# Substitutions in an antibody Fv against an archaeal cysteine methyltransferase

Target, an archaeal cysteine methyltransferase (possibly a single domain): MSANKKQKVKEKVYFFLKKIPKGKVTTYKAIANACNISPRQVGKILSENPYYNVPCHRVVRSDGNVGGFTWEEKQNQKKKITLLKKEGVNIKGKKILNFKQVFLYP

Starting Fv, with each chain numbered sequentially: VH: DVQLVESGGGLVQPGGSLRLSCTVSGISVSTASFTWVRQAPGKGLEYIGYIFSTGSTYYADSVKGRFTISKDTSKNTVYLQMNSLRAEDTAVYYCARSRYRPIGFSLWGQGTLVTVSS VL: DIQMTQSPSTLSASVGDRVTITCQSSQNLTSPFQVSWYQQKPGKAPKLLIYWTDELESGVPSRFSGSGSGTEFTLTISSLQPDDFATYYCAGGLSVSNITFGQGTKLEIK

Computed backbone of the complex, before any changes:
Amino acid sequence: MSANKKQKVKEKVYFFLKKIPKGKVTTYKAIANACNISPRQVGKILSENPYYNVPCHRVVRSDGNVGGFTWEEKQNQKKKITLLKKEGVNIKGKKILNFKQVFLYP
Amino acid sequence: DVQLVESGGGLVQPGGSLRLSCTVSGISVSTASFTWVRQAPGKGLEYIGYIFSTGSTYYADSVKGRFTISKDTSKNTVYLQMNSLRAEDTAVYYCARSRYRPIGFSLWGQGTLVTVSS
Amino acid sequence: DIQMTQSPSTLSASVGDRVTITCQSSQNLTSPFQVSWYQQKPGKAPKLLIYWTDELESGVPSRFSGSGSGTEFTLTISSLQPDDFATYYCAGGLSVSNITFGQGTKLEIK
């Protein structure tokens, strides 16, 4: 994939994610399907998100597990969980309890 | 303990070049993100640019095209290459660890003075 | 670039006072991640106090707090201590290419 095409895919991922509002989540898989890339590629793209109004913390795993958070040097799942809870997402341990009610397709 | 030590500052003529180093200890530059911020004498703070742990770089408009941020993992060092220097680039230059992206510059070095004067 | 306008530019206060420093952004900031606060003493590097609008950095005394949303953000010191006389900066950003510090607020002993 050329550098120009890679950049276009990144911007598409950010565009879809910008639409996920406070209190809702989406998944790596849902974004991956929308952008015709793998969920692992989505994770890599989110780790380099340069935009502060693109809510990377709202992307979780399709099994309802909160997953990792790459906004710090180490995985900081605690901060991701804290942010989601502040936004009204019900979480116990690492699992979203109201997943079906808060999940959105991009 | 994580430490950042800037070096390479000094006197340089307008139009000249200078490379600053930020030597990092206590953490690998391959797993951390860093920023450069400068402060002109008696003035406030000015953001310069950012390097992600993955190596991707971004710059403020005021330095874009003249300054380049890079890193060398074998030396555990972040660099600021400054070209086409101007009098208004005179400042203390700080490197900082960007632990809380996007604007959480958690740990700063002591700074290194760059003076651009003929 | 986003503009971050601090007020007041200089603040005189006594030990024990409650002080509030305000930072206004030229654009609506839709996320808490877009604002941080720093303390700087003469001849020293800045020190992070508050990140993500209201999260206290480790080792920062609990008398410091941050708040705000939209275009108005505040740093509050609930009971001023001698160590708190310094210059304070907010930082705001839209992206890693668009980060602006406020012009600073010098907090002086009365």

All complexes were modeled, and all binding outcomes were predicted from those models rather than measured.

## Round 1

Light-chain Ser31Leu replaced a CDR-L1 serine that hydrogen-bonded to the backbone of target Tyr52. The substitution was predicted to improve binding, and the variant became the current lead. Leucine gave up the hydrogen bond but lay against target Asn53, Val54 and Pro55. Covering this partly nonpolar patch probably outweighed the lost bond.

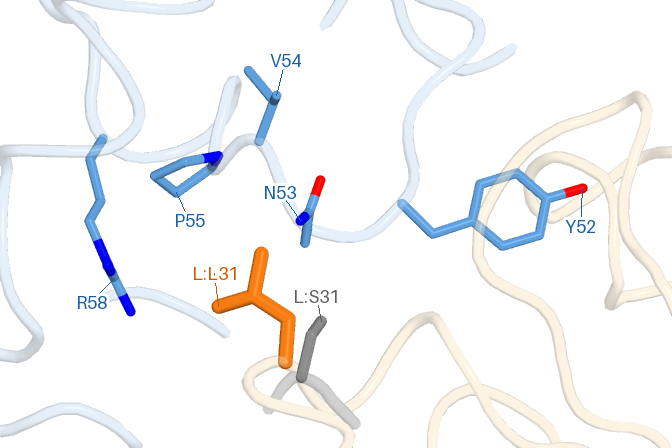
Light-chain Ser31Leu near target Tyr52, Asn53, Val54 and Pro55, with the old side chain gray, the new one orange and target residues blue. Dashes in these pictures mark polar contacts in a single prediction; the text counts only contacts that most of the models share.

## Round 2

Light-chain Leu31Asn exchanged the leucine on target Asn53, Val54 and Pro55 for an amide. Predicted binding regressed from the current lead, which was retained. Like serine, asparagine bonded to the target Tyr52 backbone without covering the patch, again suggesting that nonpolar contact mattered more here.

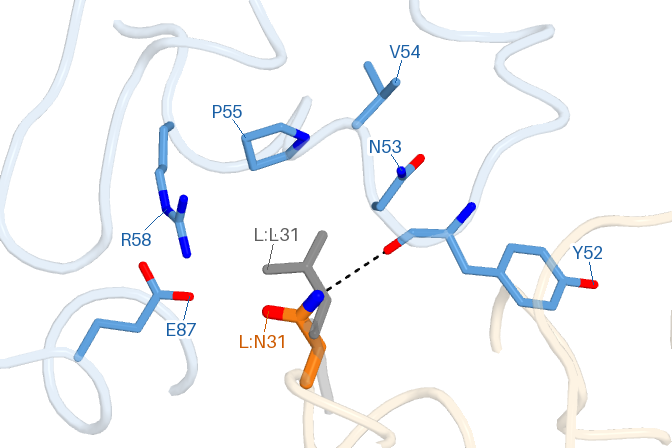
Light-chain Leu31Asn near target Tyr52, Asn53, Val54 and Pro55.

## Round 3

Light-chain Phe33Gln + Gly93Tyr altered a CDR-L1 ring contacting target His57, Trp71 and Leu83, and a CDR-L3 glycine that grazed target Tyr52. The variant was predicted to bind far worse and was discarded. It could not be placed reliably on the target. Lost aromatic packing or crowding at the former glycine could have been responsible.

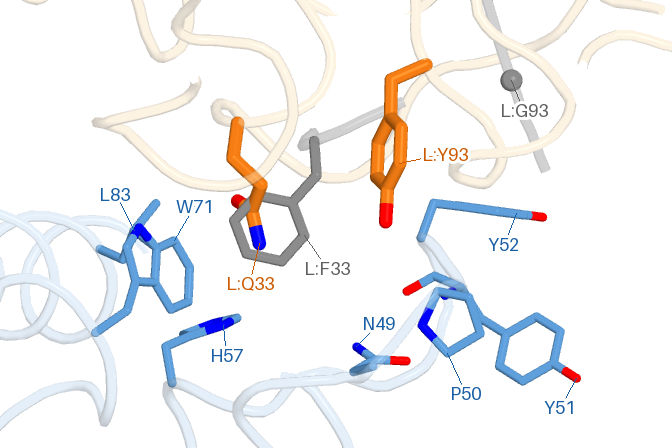
Light-chain Phe33Gln + Gly93Tyr near target Tyr52, His57, Trp71 and Leu83.

## Round 4

Heavy-chain Pro102Ala + light-chain Phe33Tyr changed a CDR-H3 proline resting on target Tyr52 and the ring contacting target His57, Trp71 and Leu83. The predicted result was a large improvement in binding, and both substitutions entered the current lead.

Heavy-chain Ala102 contacted target Trp71. Light-chain Tyr33 lay against target Tyr52 and His57, hydrogen-bonding to the latter's side chain and backbone, while heavy-chain Arg99 gained a salt bridge to target Glu72. The added hydroxyl may have anchored the ring, and removing proline may have let CDR-H3 resettle, but neither substitution was tested alone.

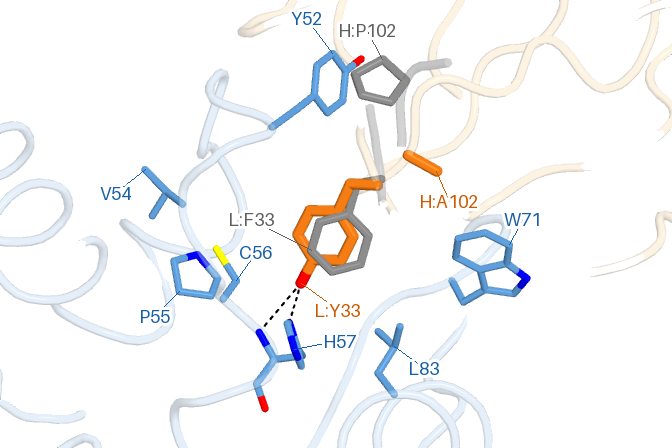
Light-chain Phe33Tyr + heavy-chain Pro102Ala near target Tyr52, His57 and Trp71.

## Round 5

Heavy-chain Ile103Val shortened a CDR-H3 side chain that contacted target Tyr52. Predicted binding was essentially unchanged, and the current lead kept isoleucine. Valine preserved the contact, although heavy-chain Ala102 lost touch with target Trp71. Either branched nonpolar residue appeared sufficient.

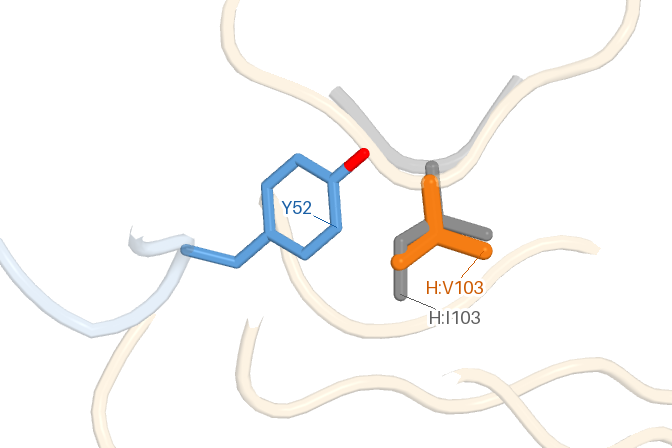
Heavy-chain Ile103Val beside target Tyr52.

## Round 6

Light-chain Thr30Gly removed a CDR-L1 side chain that only brushed target Asn53. The variant's modeled binding was far worse, and it was dropped. No reliable bound arrangement emerged, which so marginal a contact did not explain. Glycine may have loosened the loop carrying light-chain Leu31 and Tyr33.

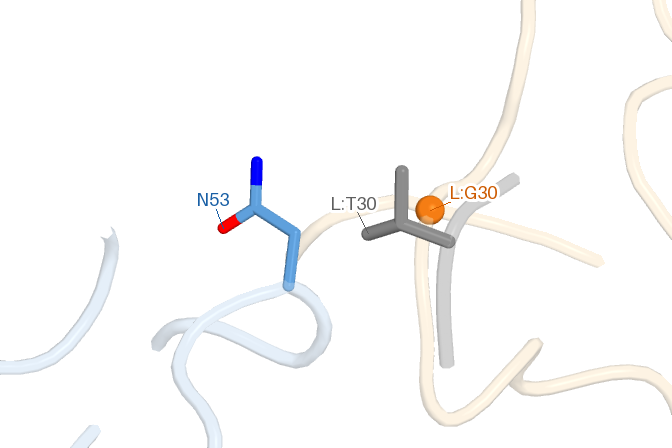
Light-chain Thr30Gly near target Asn53, with the variant overlaid on the earlier design's pose.

## Round 7

Heavy-chain Arg101Asn replaced a CDR-H3 arginine that contacted target Cys56 and Phe69 and hydrogen-bonded to the target Leu46 backbone. The substitution was predicted to improve binding and was carried into the current lead.

Asparagine stayed against target Phe69 and bonded to the target Thr70 backbone. Heavy-chain Tyr100 gained packing and a backbone hydrogen bond with target Trp71, and heavy-chain Arg97 gained a salt bridge to target Glu72. The shorter, neutral residue probably let the loop fit this stretch more closely.

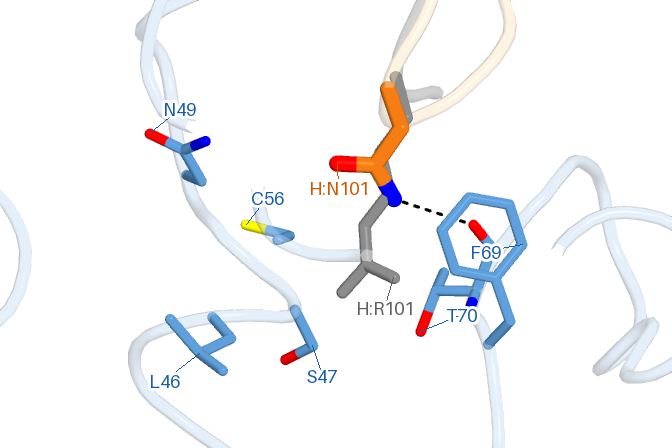
Heavy-chain Arg101Asn near target Leu46, Cys56, Phe69 and Thr70.

## Round 8

Heavy-chain Phe52Leu removed a CDR-H2 ring lying against target Glu48 and Pro50. Predicted binding fell below that of the current lead, which stood. Leucine scarcely reached target Glu48, and heavy-chain Thr54 lost its hydrogen bond to that residue. The broad ring probably bridged a gap that leucine could not.

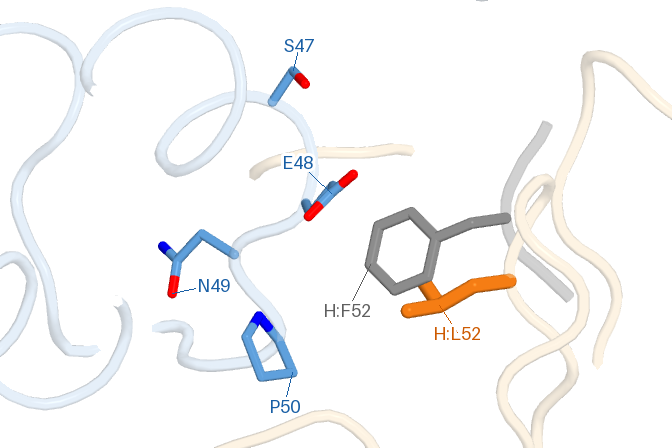
Heavy-chain Phe52Leu near target Glu48 and Pro50.

## Round 9

Heavy-chain Phe52Leu + light-chain Glu55Val replaced the same ring and a CDR-L2 glutamate salt-bridged to target Lys86. The variant was predicted to bind far worse and was set aside. Leucine again only grazed target Glu48, and valine hardly touched target Lys86. The loss exceeded that for the leucine alone, suggesting that the salt bridge contributed.

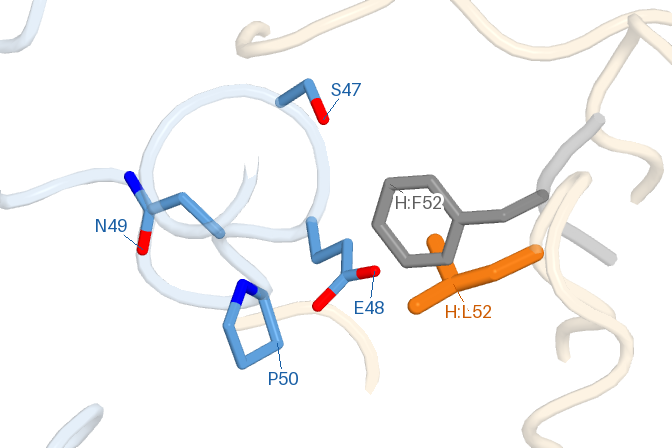
Heavy-chain Phe52Leu from the paired variant, near target Glu48 and Pro50.

## Round 10

Light-chain Tyr33Trp enlarged a ring that contacted target Tyr52, Pro55, His57 and Leu83 and hydrogen-bonded to target Cys56 and His57. The predicted result was a large loss of binding, so tyrosine stayed. Tryptophan kept the packing but traded those hydrogen bonds for bonding to the target Tyr52 backbone. The site apparently favored a well-placed hydroxyl over extra aromatic surface.

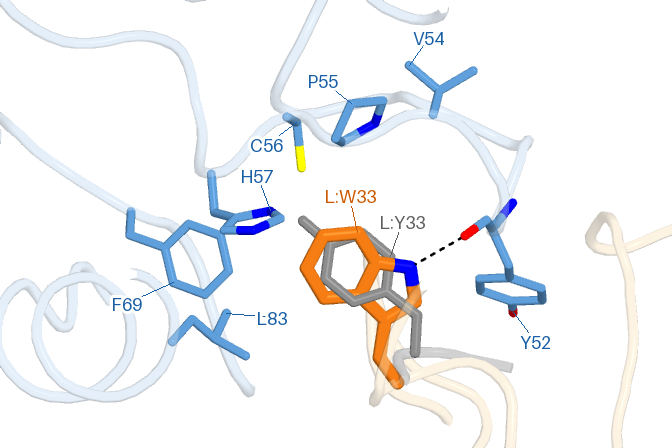
Light-chain Tyr33Trp near target Tyr52, Pro55, Cys56, His57 and Leu83.

## Round 11

Heavy-chain Arg99Met neutralized a CDR-H3 residue that lay against target Trp71 and Glu72 and formed a salt bridge with the latter. Predicted binding dropped far below the current lead, which was kept. Methionine merely brushed target Lys79, and heavy-chain Tyr100 lost its backbone bond to target Trp71. Arginine probably helped hold the loop in place.

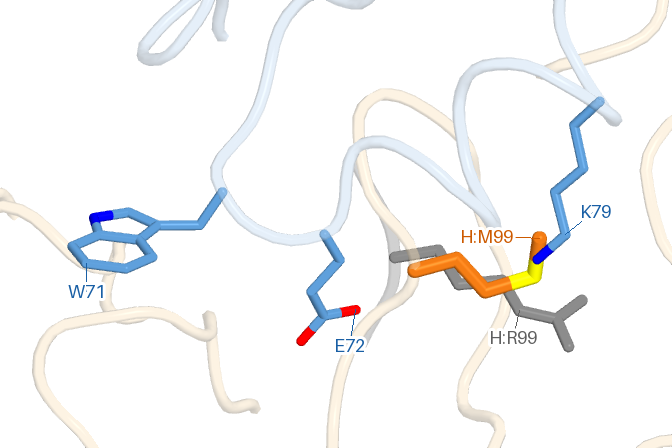
Heavy-chain Arg99Met near target Trp71, Glu72 and Lys79.

## Round 12

Light-chain Leu94Ile + Ser95Leu altered CDR-L3, where the leucine made a backbone hydrogen bond with target Tyr52 and the serine contacted target Tyr51. The variant was predicted to bind worse and was not adopted.

Isoleucine kept the bond and reached target Asn53, while the new leucine contacted target Pro50 and Tyr51. However, heavy-chain Thr54 lost its hydrogen bond to target Glu48, and heavy-chain Arg97 its salt bridge to target Glu72. The pair may have shifted the Fv at the expense of these polar contacts.

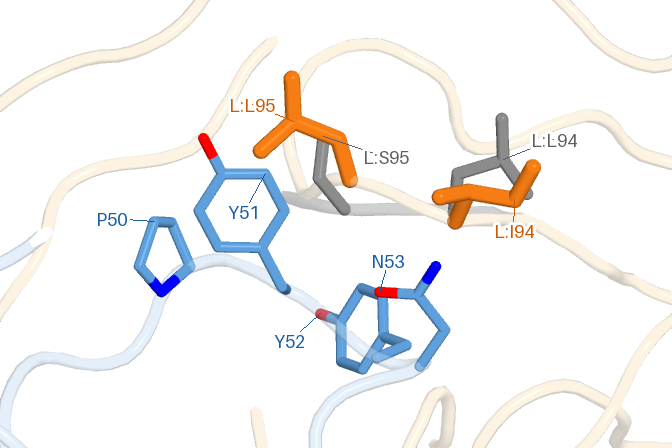
Light-chain Leu94Ile + Ser95Leu near target Pro50, Tyr51, Tyr52 and Asn53.

## Round 13

Heavy-chain Phe52Val + light-chain Glu55Ile changed the ring on target Glu48 and Pro50 and the glutamate paired with target Lys86. The predicted result was a large loss of binding, leaving the current lead in place. Valine made no stable target contact, and isoleucine touched the lysine but could not pair with its charge. Either loss could have contributed.

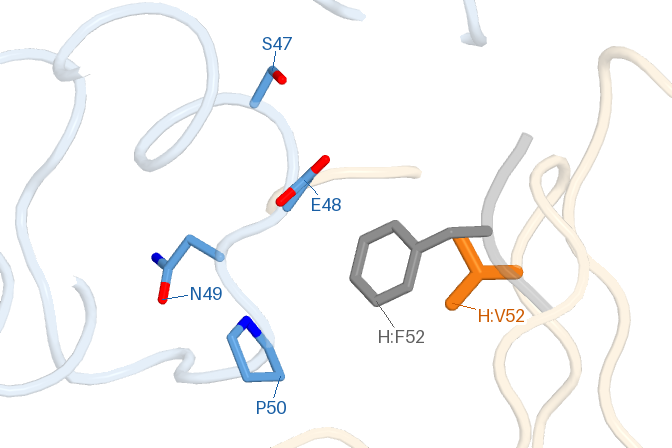
Heavy-chain Phe52Val near target Glu48 and Pro50.

## Round 14

Heavy-chain Arg97His + Tyr100Phe modified CDR-H3. The arginine formed salt bridges with target Glu72 and Glu73, and the tyrosine contacted target Ser47, Thr70 and Trp71. Predicted binding regressed, and the current lead was retained.

Histidine offered only a hydrogen bond to target Glu73. Phenylalanine moved to target Glu72 and Lys79, losing the backbone bond to target Trp71. Weaker charge pairing and the displaced ring were both plausible causes.

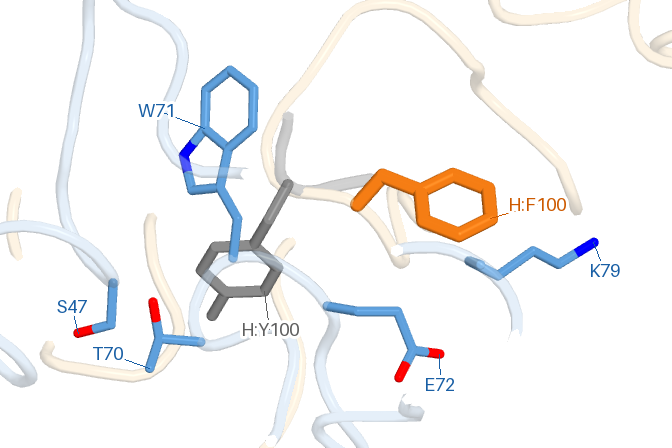
Heavy-chain Tyr100Phe near target Ser47, Thr70, Trp71, Glu72 and Lys79.

## Round 15

Heavy-chain Arg99Lys substituted another basic residue for the arginine on target Trp71 and Glu72. The variant was predicted to bind far worse and was discarded. Lysine kept the tryptophan contact and the salt bridge, but heavy-chain Arg97 lost its pairing with target Glu72, and heavy-chain Tyr100 its backbone bond to target Trp71. Charge alone seemed insufficient, and arginine's flat guanidinium group may have organized the neighboring contacts.

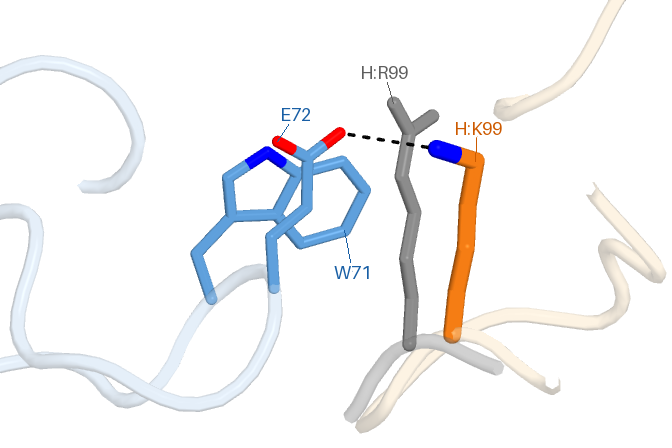
Heavy-chain Arg99Lys near target Trp71 and Glu72.

## Round 16

Heavy-chain Arg97Asn + Arg99Leu replaced both arginines facing target Glu72 and Glu73. The predicted result was a large loss of binding, and the current lead was unchanged. Asparagine had no persistent target contact, and leucine only grazed target Lys79. The acidic patch lost its partners, a likely cause, although the other substitutions at heavy-chain position 99 had been highly damaging on their own.

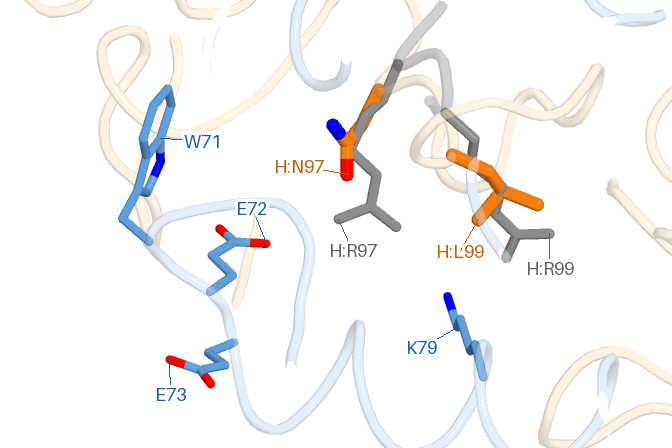
Heavy-chain Arg97Asn + Arg99Leu near target Trp71, Glu72, Glu73 and Lys79.

## Final design and target preferences

The best design came from round 7 and carried light-chain Ser31Leu + Phe33Tyr and heavy-chain Arg101Asn + Pro102Ala. Its interface was modeled with confidence, and it was predicted to bind far better than the starting Fv.

Final Fv: VH: DVQLVESGGGLVQPGGSLRLSCTVSGISVSTASFTWVRQAPGKGLEYIGYIFSTGSTYYADSVKGRFTISKDTSKNTVYLQMNSLRAEDTAVYYCARSRYNAIGFSLWGQGTLVTVSS VL: DIQMTQSPSTLSASVGDRVTITCQSSQNLTLPYQVSWYQQKPGKAPKLLIYWTDELESGVPSRFSGSGSGTEFTLTISSLQPDDFATYYCAGGLSVSNITFGQGTKLEIK

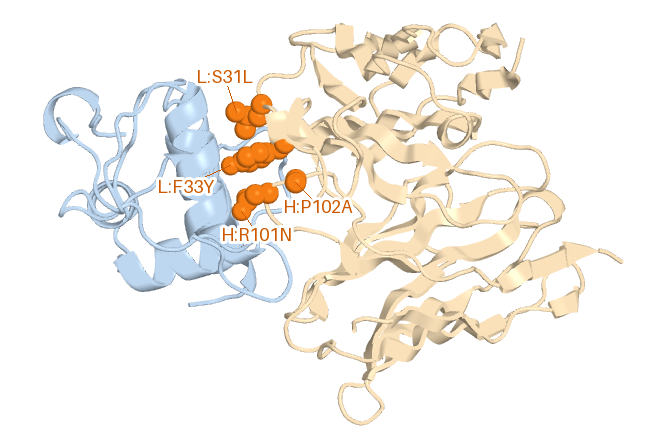
The final complex, with the target pale blue, the binder pale orange and side chains differing from the start as orange spheres.

In the light chain, the predictions favored nonpolar Leu31 over target Val54 and Pro55, Tyr33 hydrogen-bonded to target Cys56 and His57, and probably acidic Glu55 opposite target Lys86. In the heavy chain, they favored aromatic Phe52 on target Glu48 and Pro50, and short, neutral Asn101 beside target Phe69 and Thr70. Target Trp71, Glu72 and Glu73 were best matched by heavy-chain Arg99 and probably Arg97, with Tyr100 and Ala102 against the tryptophan. Heavy-chain position 103 accepted isoleucine or valine against target Tyr52.

The predictions disfavored replacing heavy-chain Arg99, even with lysine, or shrinking heavy-chain Phe52. In the light chain, they argued against glycine at position 30, small polar residues at 31, tryptophan at 33 and the paired Leu94Ile + Ser95Leu change, where extra packing came at the expense of polar contacts elsewhere.